# Binder mutations against a DsbD N-terminal domain-containing protein

The target is the thiol:disulfide interchange protein DsbD N-terminal domain-containing protein from Sandaracinus amylolyticus.

Target sequence: MLAISIATFVARAQSAPAIEVALDPPARIAVGARAEVIVRVRAGERAGRPMLITPSSEGSAIEVVRGRLTRGDAEDASGELRFRVPIVARTAGTAVMRVRIDGFECEAGHCRALVVEASAPIEVLPAS

Starting minibinder: MKEVLDDGDEDFLAALIRHVLSRERGRRDGRAPSFDEVYREVRKQYKVPRAVLERAFRRIARAA

In silico complex, binder last:
Amino acid sequence: MLAISIATFVARAQSAPAIEVALDPPARIAVGARAEVIVRVRAGERAGRPMLITPSSEGSAIEVVRGRLTRGDAEDASGELRFRVPIVARTAGTAVMRVRIDGFECEAGHCRALVVEASAPIEVLPAS
Amino acid sequence: MKEVLDDGDEDFLAALIRHVLSRERGRRDGRAPSFDEVYREVRKQYKVPRAVLERAFRRIARAA
């Protein structure tokens, strides 16, 4: 008989990550095509603070046309910021789109910098 | 690995400088850090030309 004392008082995490990031890449694109990756950012009450969005790619299959966006580039809908990141498909293969977000978290007059990263694969098909 | 900052990042640079000032002042018993100390701390996480950061730093001092 296992006497499990009810130490299930493990504090339930009440806070989500300070900044949540998700990428919505095109499913597939062909060499030469231009597309947009939608970066969705949920920052809660932090959404109005300065923010840097630094998209990049691993490998050469895609080119990130715009390597920096700021809070002013966002489309704001119901507490979610959306950033349209233009890309160009350059060579066939798999690329990894990476996004770094630099922001701030403030509590009781104290602010600290924070960094969140997200990534997603993009398949680039040969041109027809 | 370090994000590159330039003159176009004015709002972020201002917030970053204020963050560094607050943090470093706490570590120095309230003594305000010099620009050189702020620059060294910023460069740990970001690539930014000295002149760019110094202009942003002066802008904060004028707005105060």
């Amino acid at each position: 008989m296992l006497a499990i004392s009810i130490a299930t008082f493990v504090a339930r995490a009440q806070s989500a990550p300070a900044i949540e990031v998700a990428l919505d890449p095109p499913a597939r694109i062909a060499v030469g095509a231009r597309a947009e990756v939608i970066v969705r950012v949920r920052a809660g009450e932090r959404a109005g603070r300065p923010m840097l969005i630094t998209p990049s790619s691993e490998g050469s299959a895609i080119e990130v046309v715009r390597g920096r966006l700021t809070r002013g580039d966002a489309e704001d809908a119901s507490g979610e910021l959306r950033f349209r990141v233009p890309i160009v498909a350059r060579t066939a293969g798999t690329a990894v789109m990476r996004v770094r977000i630099d922001g701030f978290e403030c509590e009781a007059g104290h602010c600290r910098a924070l960094v969140v990263e997200a990534s997603a694969p993009i398949e680039v098909l040969p041109a027809s | 690995m370090k994000e590159v900052l330039d003159d176009g990042d004015e709002d972020f640079l201002a917030a970053l400088i204020r963050h560094v000032l607050s943090r470093e002042r706490g570590r120095r018993d309230g003594r305000a850090p010099s620009f050189d100390e702020v620059y060294r701390e910023v460069r740990k996480q970001y690539k930014v030309p000295r002149a760019v950061l110094e202009r942003a730093f002066r802008r904060i001092a004028r707005a105060a």

Every structure and every effect on binding described here comes from computation rather than experiment.

## 1. Positions 3 and 12

The starting design is the first reference, against which variants are compared. This variant changes the binder's glutamate 3 to proline, in a loop, and phenylalanine 12 to alanine, in helix 1. The model cannot place the reference reliably on the target, so neither old residue has known contacts.

The pair is predicted to be harmful. The variant's placement is also uncertain, leaving no contacts to explain the result.

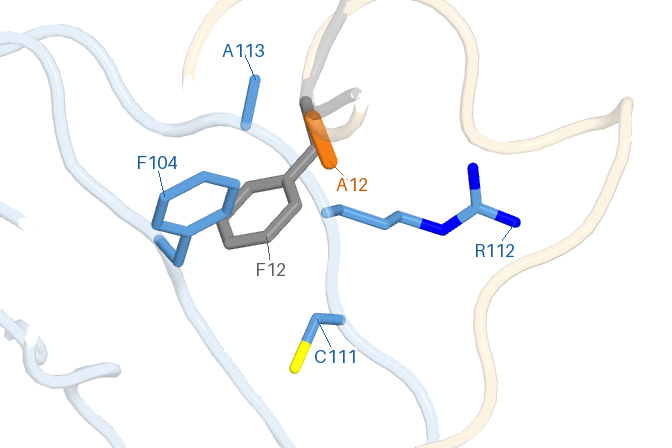
Phenylalanine 12 to alanine near target Phe104, Cys111 and Arg112, with the old binder overlaid on the new pose; in close-ups, old side chains are gray, new ones orange and target residues blue. Throughout, dashed lines are the polar contacts of just the one model drawn; the discussion ignores those that don't recur across predictions.

## 2. Position 46

Binder tyrosine 46, a loop residue with no assignable partner, goes to glutamate. Predicted binding is weaker. An aromatic ring gives way to a negative charge, but with neither design firmly docked, the cause stays open.

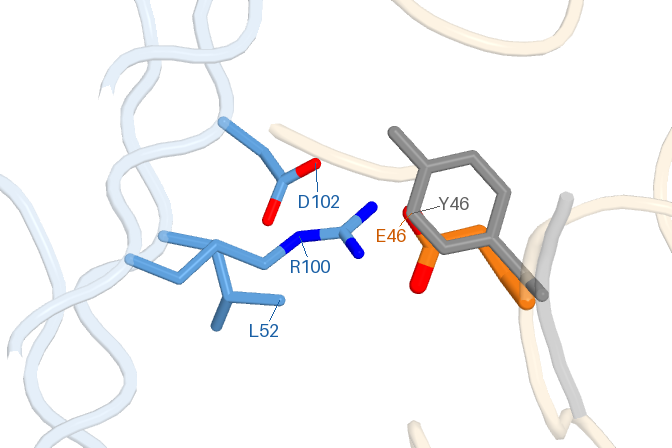
Tyrosine 46 to glutamate, with target Leu52, Arg100 and Asp102.

## 3. Positions 9 and 12

The binder mutations are aspartate 9 to valine, in the loop before helix 1, and phenylalanine 12 to histidine. What the old residues touch is unknown. The variant is disfavored by the calculation and finds no dependable pose, so the two effects cannot be separated.

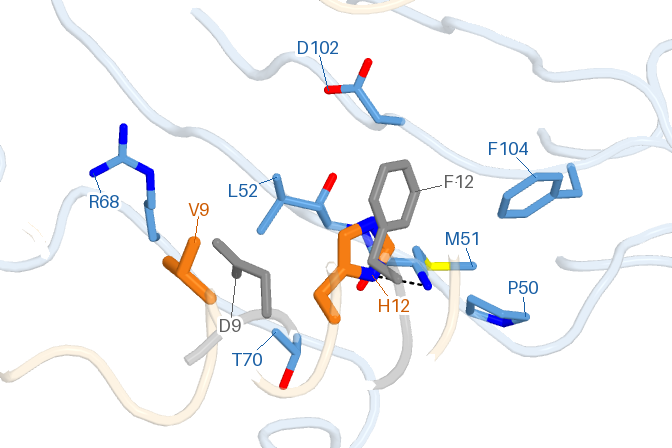
Phenylalanine 12 to histidine and aspartate 9 to valine, with target Pro50, Leu52, Arg68 and Phe104.

## 4. Positions 9 and 12

On the same unplaced reference, aspartate 9 goes to tryptophan and phenylalanine 12 to leucine. This variant is less likely to bind, by the model. Two hydrophobic side chains here do not produce a defined interface.

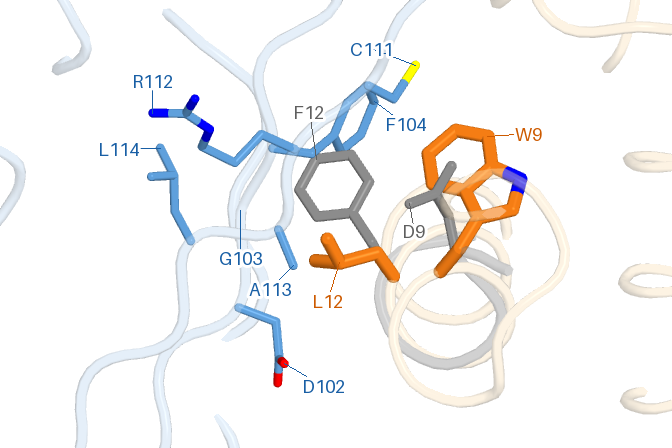
Phenylalanine 12 to leucine and aspartate 9 to tryptophan near target Asp102, Phe104 and Ala113, with the old binder overlaid on the new pose.

## 5. Positions 5, 9, 12 and 15

Four binder residues without established contacts change: leucine 5 to isoleucine and aspartate 9 to glutamine in the loop, and phenylalanine 12 to valine and alanine 15 to serine in helix 1.

The set is predicted to be damaging, and docking remains unresolved. Every variant so far that replaces Phe12 fares worse, although none replaces it alone.

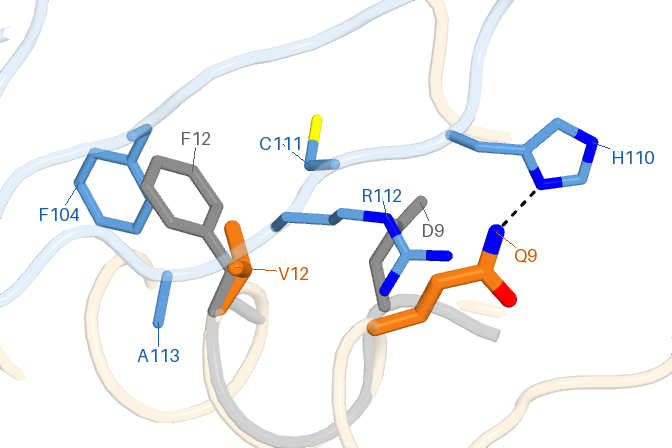
Phenylalanine 12 to valine and aspartate 9 to glutamine near target Phe104, His110 and Arg112, with the old binder overlaid on the new pose.

## 6. Positions 5 and 16

This variant takes binder leucine 5 to aspartate and, in helix 1, leucine 16 to glutamate. Neither leucine has a known partner. Predicted binding is weaker, again without a trustworthy pose. Losing hydrophobic surface may matter, but no contacts can confirm it.

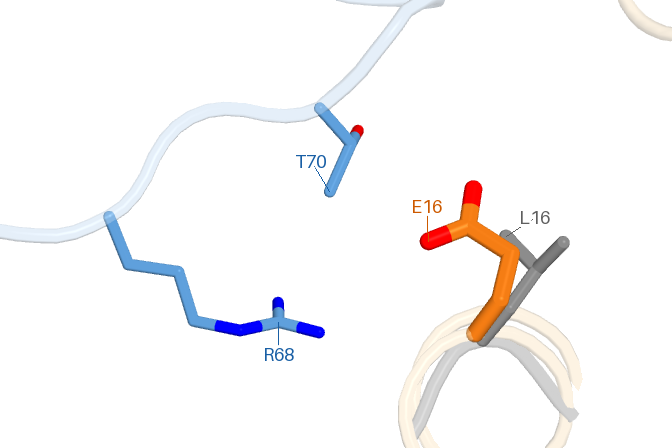
Leucine 16 to glutamate near target Arg68 and Thr70, with the old binder overlaid on the new pose.

## 7. Position 19

The single mutation is binder histidine 19 to aspartate, in helix 1, where the old side chain has no assignable contacts. The variant is far more likely to bind, by the model, and becomes the reference.

The binder now takes a defined pose. Asp19 forms a salt bridge with target Arg49 and rests against target Phe104 and Cys111. A short acidic side chain plausibly suits this patch, which is bordered by arginines, better than histidine does.

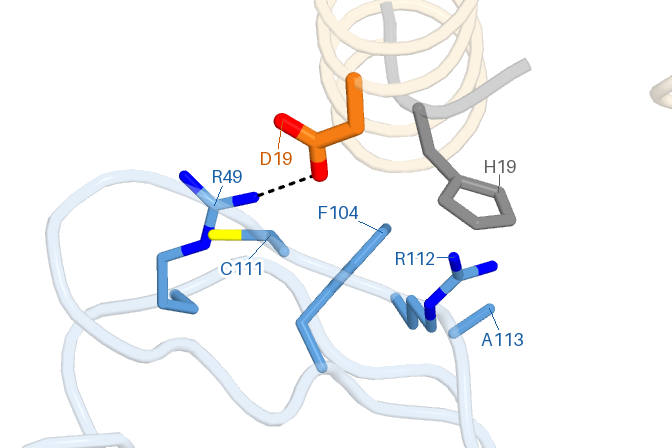
Histidine 19 to aspartate, with target Arg49, Phe104, Cys111 and Arg112.

## 8. Positions 12, 23 and 46

The mutations are phenylalanine 12 to tyrosine, arginine 23 to tyrosine and tyrosine 46 to histidine. In the reference, binder Phe12 lies against target Pro50, Leu52, Asp102 and Phe104. Binder Arg23, in helix 1, hydrogen-bonds to the backbone of target Cys111 but sits near the like charge of target Arg112. Binder Tyr46 hydrogen-bonds to target Asp102 and also touches Ala113.

The combination is predicted to be very harmful, and the defined pose disappears. An added hydroxyl may fit poorly in the largely nonpolar site of Phe12, and histidine may not reach Asp102 as tyrosine does. Any of the three mutations could be responsible.

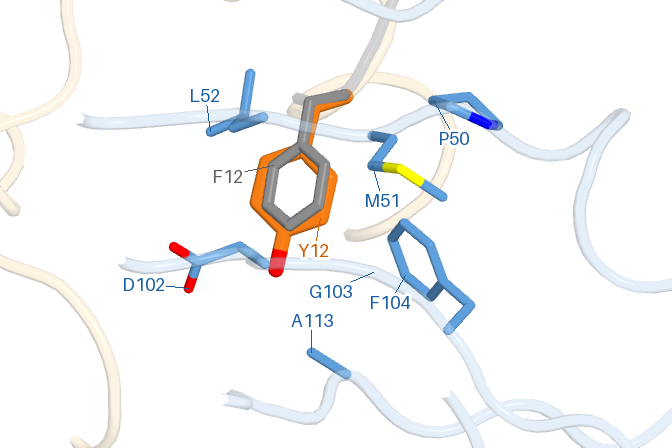
Phenylalanine 12 to tyrosine near target Pro50, Leu52, Asp102 and Phe104, with the variant overlaid on the reference pose.

## 9. Positions 1 and 32

Two binder loop residues change, methionine 1 to asparagine and alanine 32 to glutamine. Met1 makes a backbone hydrogen bond to target Arg100, while Ala32 has no lasting contact with the target.

The pair is predicted to be helpful, and both mutations enter the reference. Asn1 keeps the same backbone bond and Gln32 makes no stable contact, so the contacts do not account for the gain.

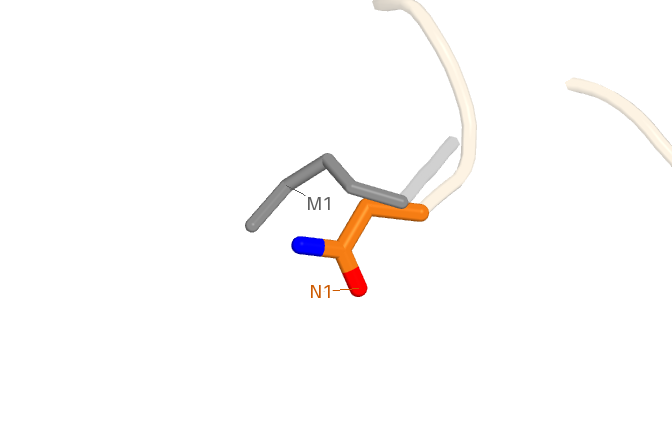
Methionine 1 to asparagine, with no target residue near enough to be drawn.

## 10. Positions 4, 16, 19 and 46

This variant combines valine 4 to alanine, leucine 16 to asparagine, aspartate 19 to alanine and tyrosine 46 to lysine. Binder Val4, in the opening loop, makes a backbone hydrogen bond to target Arg68. Leu16 and Asp19 both touch target Phe104, Asp19 also meets Cys111, and Tyr46 holds its bond to target Asp102.

Predicted binding is much weaker, and the model can no longer place the binder. The likely cause is the loss of several supports at once, including nonpolar cover for Phe104 and the aspartate that first gave a defined pose. Their shares are unknown.

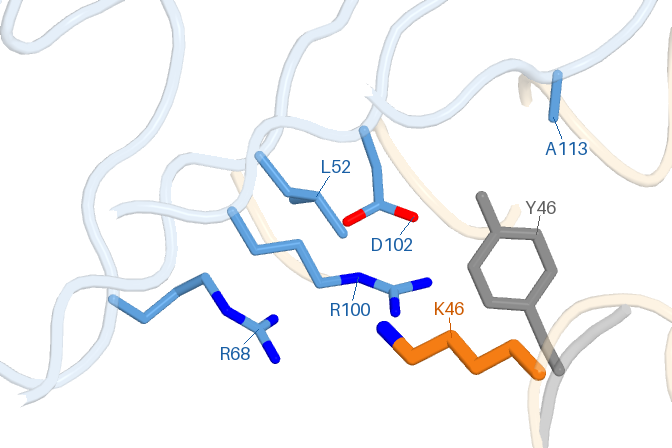
Tyrosine 46 to lysine near target Arg100, Asp102 and Ala113, with the variant overlaid on the reference pose.

## 11. Positions 1, 19 and 22

Here asparagine 1 goes to aspartate, aspartate 19 to phenylalanine and serine 22 to asparagine. Binder Asn1 bonds through its backbone to target Arg100, and Asp19 sits against target Phe104 and Cys111. Ser22, in helix 1, only grazes target Gly109 and His110.

The variant is strongly disfavored by the calculation. Asp1 retains the backbone bond, Asn22 has no stable partner, and Phe19 spreads across target Arg49, Pro50, Phe104, Cys106 and Cys111. The pose shifts: binder Phe12 leaves target Asp102 and picks up Thr70, while binder Asp9 and Asp11 lose target Leu52 and Pro50, respectively. The bulky ring may displace the helix despite touching more residues, though it is not tested alone.

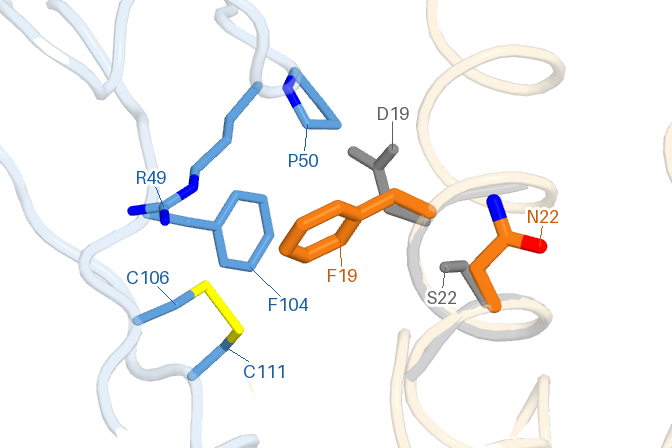
Aspartate 19 to phenylalanine and serine 22 to asparagine near target Arg49, Phe104 and Cys111, with the old binder overlaid on the new pose.

## 12. Positions 3, 6 and 60

The mutations are glutamate 3 to proline, aspartate 6 to tyrosine and isoleucine 60 to valine. Binder Glu3 forms salt bridges with target Arg68 and Arg100 and touches Thr54. Asp6, in the same loop, and Ile60, in helix 3, have no persistent target contacts.

The set is predicted to be harmless but brings no gain, so the reference stands. Pro3 rests on target Leu52 and Arg100, and Tyr6 on Arg68. Binder Gln45 gains a hydrogen bond to target Arg100 as Asn1 loses its own. The new contacts may roughly offset the lost ones, including the salt bridges.

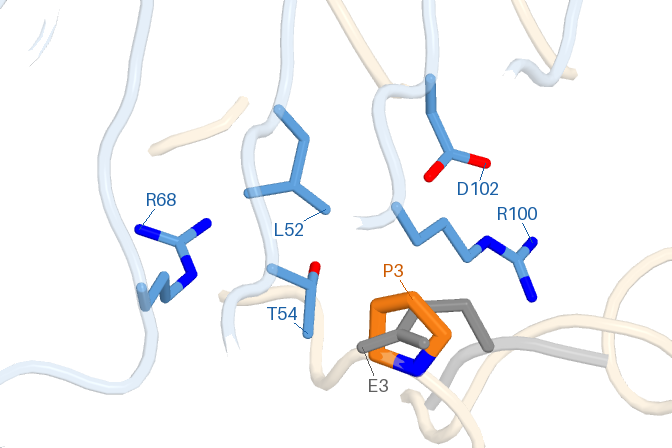
Glutamate 3 to proline, with target Leu52, Thr54, Arg68 and Arg100.

## 13. Position 15

Binder alanine 15, which sits in helix 1 against target Pro50 and Phe104, goes to leucine. The mutation is predicted to be severely damaging.

Leu15 keeps both partners and reaches target Cys111. However, binder Asp19 loses Cys111, Asp9 loses target Leu52, and Asn1 loses its bond to target Arg100. In this background, the larger side chain may unsettle the surrounding fit.

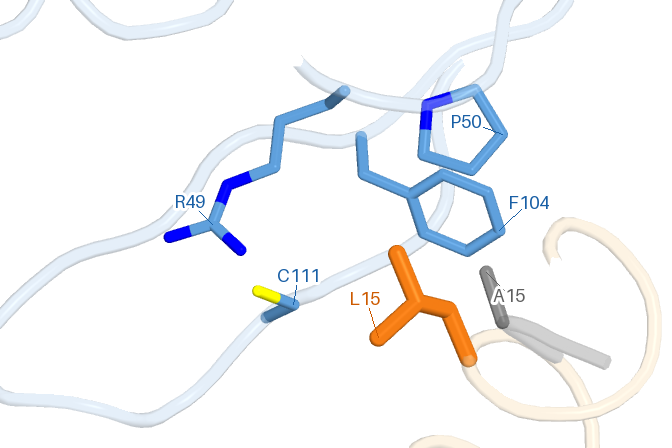
Alanine 15 to leucine, with target Arg49, Pro50, Phe104 and Cys111.

## 14. Positions 4 and 15

This variant pairs valine 4 to threonine with alanine 15 to leucine. Binder Val4 supplies the backbone bond to target Arg68, and Ala15 touches target Pro50 and Phe104. The pair is much less likely to bind, by the model.

Thr4 only brushes Arg68, and Leu15 gains no new partner. Binder Asp19 adds contacts with target Arg112 and Ala113, but Glu3 loses its salt bridge to target Arg100 and Leu16 comes off target Phe104. Leu15 again appears to disturb this reference, and Thr4 does not compensate.

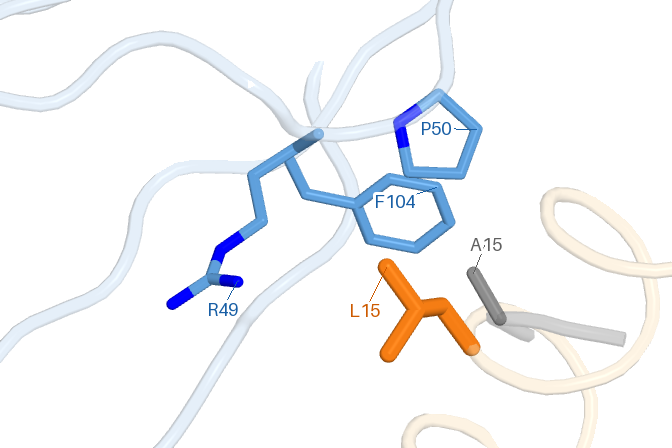
Alanine 15 to leucine, with target Arg49, Pro50 and Phe104.

## 15. Positions 3, 11 and 25

Glutamate 3 to proline is combined with two mutations in helix 1, aspartate 11 to glutamate and arginine 25 to lysine. Binder Glu3 bridges target Arg68 and Arg100, Asp11 touches target Pro50, and Arg25 has no regular partner.

The variant is favored by the calculation, and all three mutations are carried forward. Pro3 lies against target Leu52 and Arg100, Glu11 stays on Pro50, and Lys25 remains free. Binder Asp19 gains contact with target Arg112 and a hydrogen bond to the backbone of Ala113. Meanwhile, binder Asn1, Asp9 and Ala15 lose target Arg100, Leu52 and Pro50, respectively.

The new bond may help. Pro3 also appears in variants 1 and 12, neither of them an improvement, so it cannot take the credit alone.

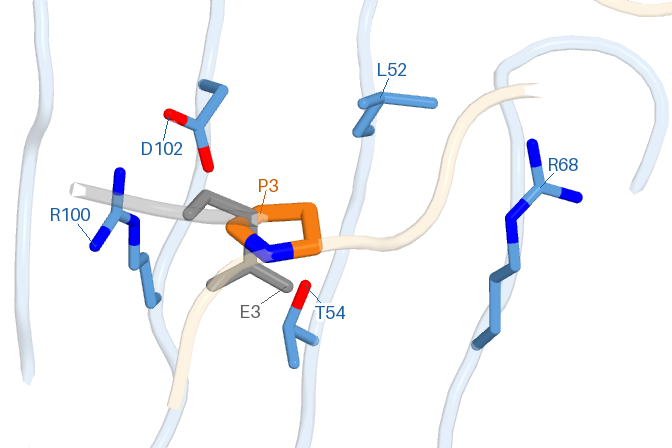
Glutamate 3 to proline, with target Leu52, Arg68, Arg100 and Asp102.

## 16. Positions 4, 15, 21 and 52

The binder mutations are valine 4 to isoleucine, alanine 15 to leucine, leucine 21 to valine and valine 52 to threonine. Val4 bonds through its backbone to target Arg68, and Ala15 now touches only target Phe104. Binder Leu21 (helix 1) and Val52 (helix 3) make no sustained target contact.

The set is predicted to be tolerated, with no clear change, and is not kept. Ile4 preserves the backbone bond, Leu15 covers target Pro50, Phe104 and Cys111, and binder Arg23 no longer sits against target Arg112. The earlier penalty with Leu15 does not appear, perhaps because this reference accommodates it better or because the other mutations offset it.

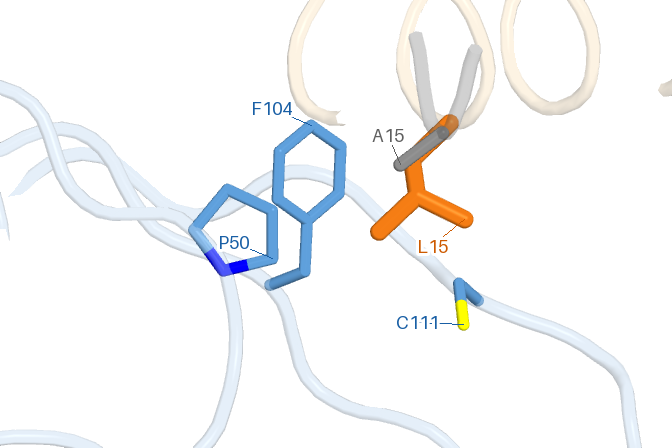
Alanine 15 to leucine, with target Pro50, Phe104 and Cys111.

## 17. Positions 4, 15, 24 and 47

Valine 4 to threonine and alanine 15 to leucine are joined by glutamate 24 to leucine and lysine 47 to isoleucine. Binder Val4 has its backbone bond to target Arg68, and Ala15 touches target Phe104. Glu24 (helix 1) and Lys47 (a loop) have no consistent target partners.

The combination is predicted to be advantageous and becomes the reference. Thr4 keeps the backbone bond, and Leu15 meets target Pro50, Phe104 and Cys111. Binder Leu16 regains Phe104, while Phe12 loses target Leu52. Leu24 and Ile47 form no steady contacts.

Fuller cover of Phe104 may contribute. Binder Arg23 also leaves target Arg112, but it does so in variant 16 without a net gain. The mutations at 4 and 15 are the same ones strongly disfavored in variant 14, so their effect evidently depends on the rest of the binder.

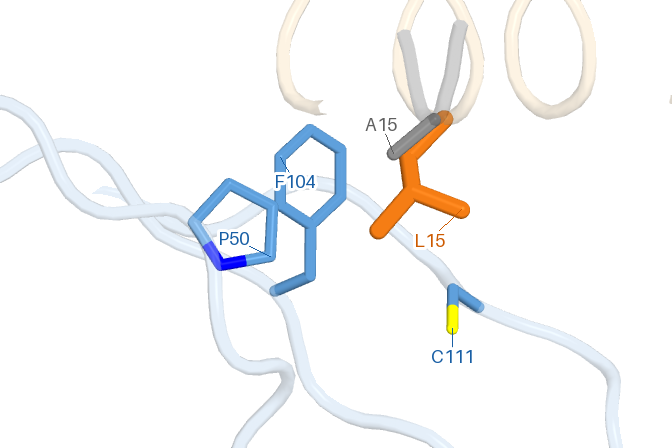
Alanine 15 to leucine, with target Pro50, Phe104 and Cys111.

## What the predictions favor

Variant 17 is the best design overall, with a confidently modelled interface and far stronger predicted binding than the start.

Final minibinder: NKPTLDDGDEEFLALLIRDVLSRLKGRRDGRQPSFDEVYREVRKQYIVPRAVLERAFRRIARAA

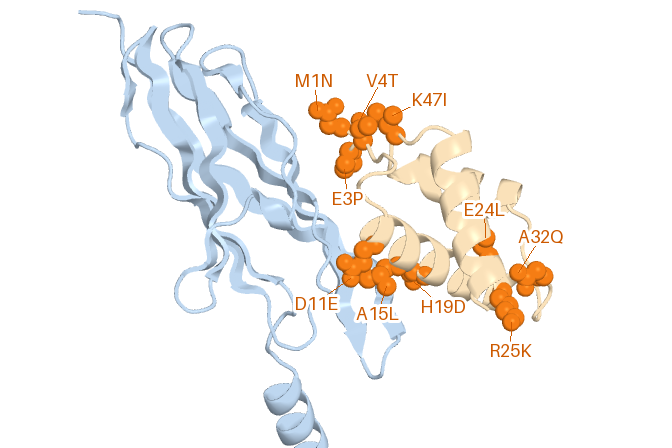
The whole final complex, with the target pale blue, the binder pale orange and side chains that differ from the start as orange spheres.

The predictions favor a helix that covers the target's nonpolar patch at Pro50, Phe104 and Cys111. Binder Phe12, Leu15 and Leu16 supply the hydrophobic side chains, with Glu11 also touching Pro50. Leu15 is conditional: it is strongly disfavored alone and is accommodated only in later combinations that include Pro3, Glu11 and Lys25.

The clearest preference is for a short acidic residue at binder position 19. Aspartate there is the only single mutation to improve predicted binding. It first pairs with target Arg49 and ends up against Arg112, hydrogen-bonded to the backbone of Ala113.

Polar contacts complete the modelled interface. Binder Tyr46 hydrogen-bonds to target Asp102, and Gln45 to target Arg100. Binder Asp9 forms a salt bridge with target Arg68, which also bonds to the backbone of Thr4, where valine and isoleucine can do the same. Binder Pro3 rests on target Leu52 and Arg100, and the salt bridges it replaces appear dispensable.

The calculations argue against replacing Phe12 or Tyr46, putting a polar residue at 16, or exchanging Asp19 for alanine or phenylalanine, although most of this evidence comes from combined mutations. They also caution against adding bulk just to touch more of the target, since a larger side chain can come at the cost of contacts elsewhere.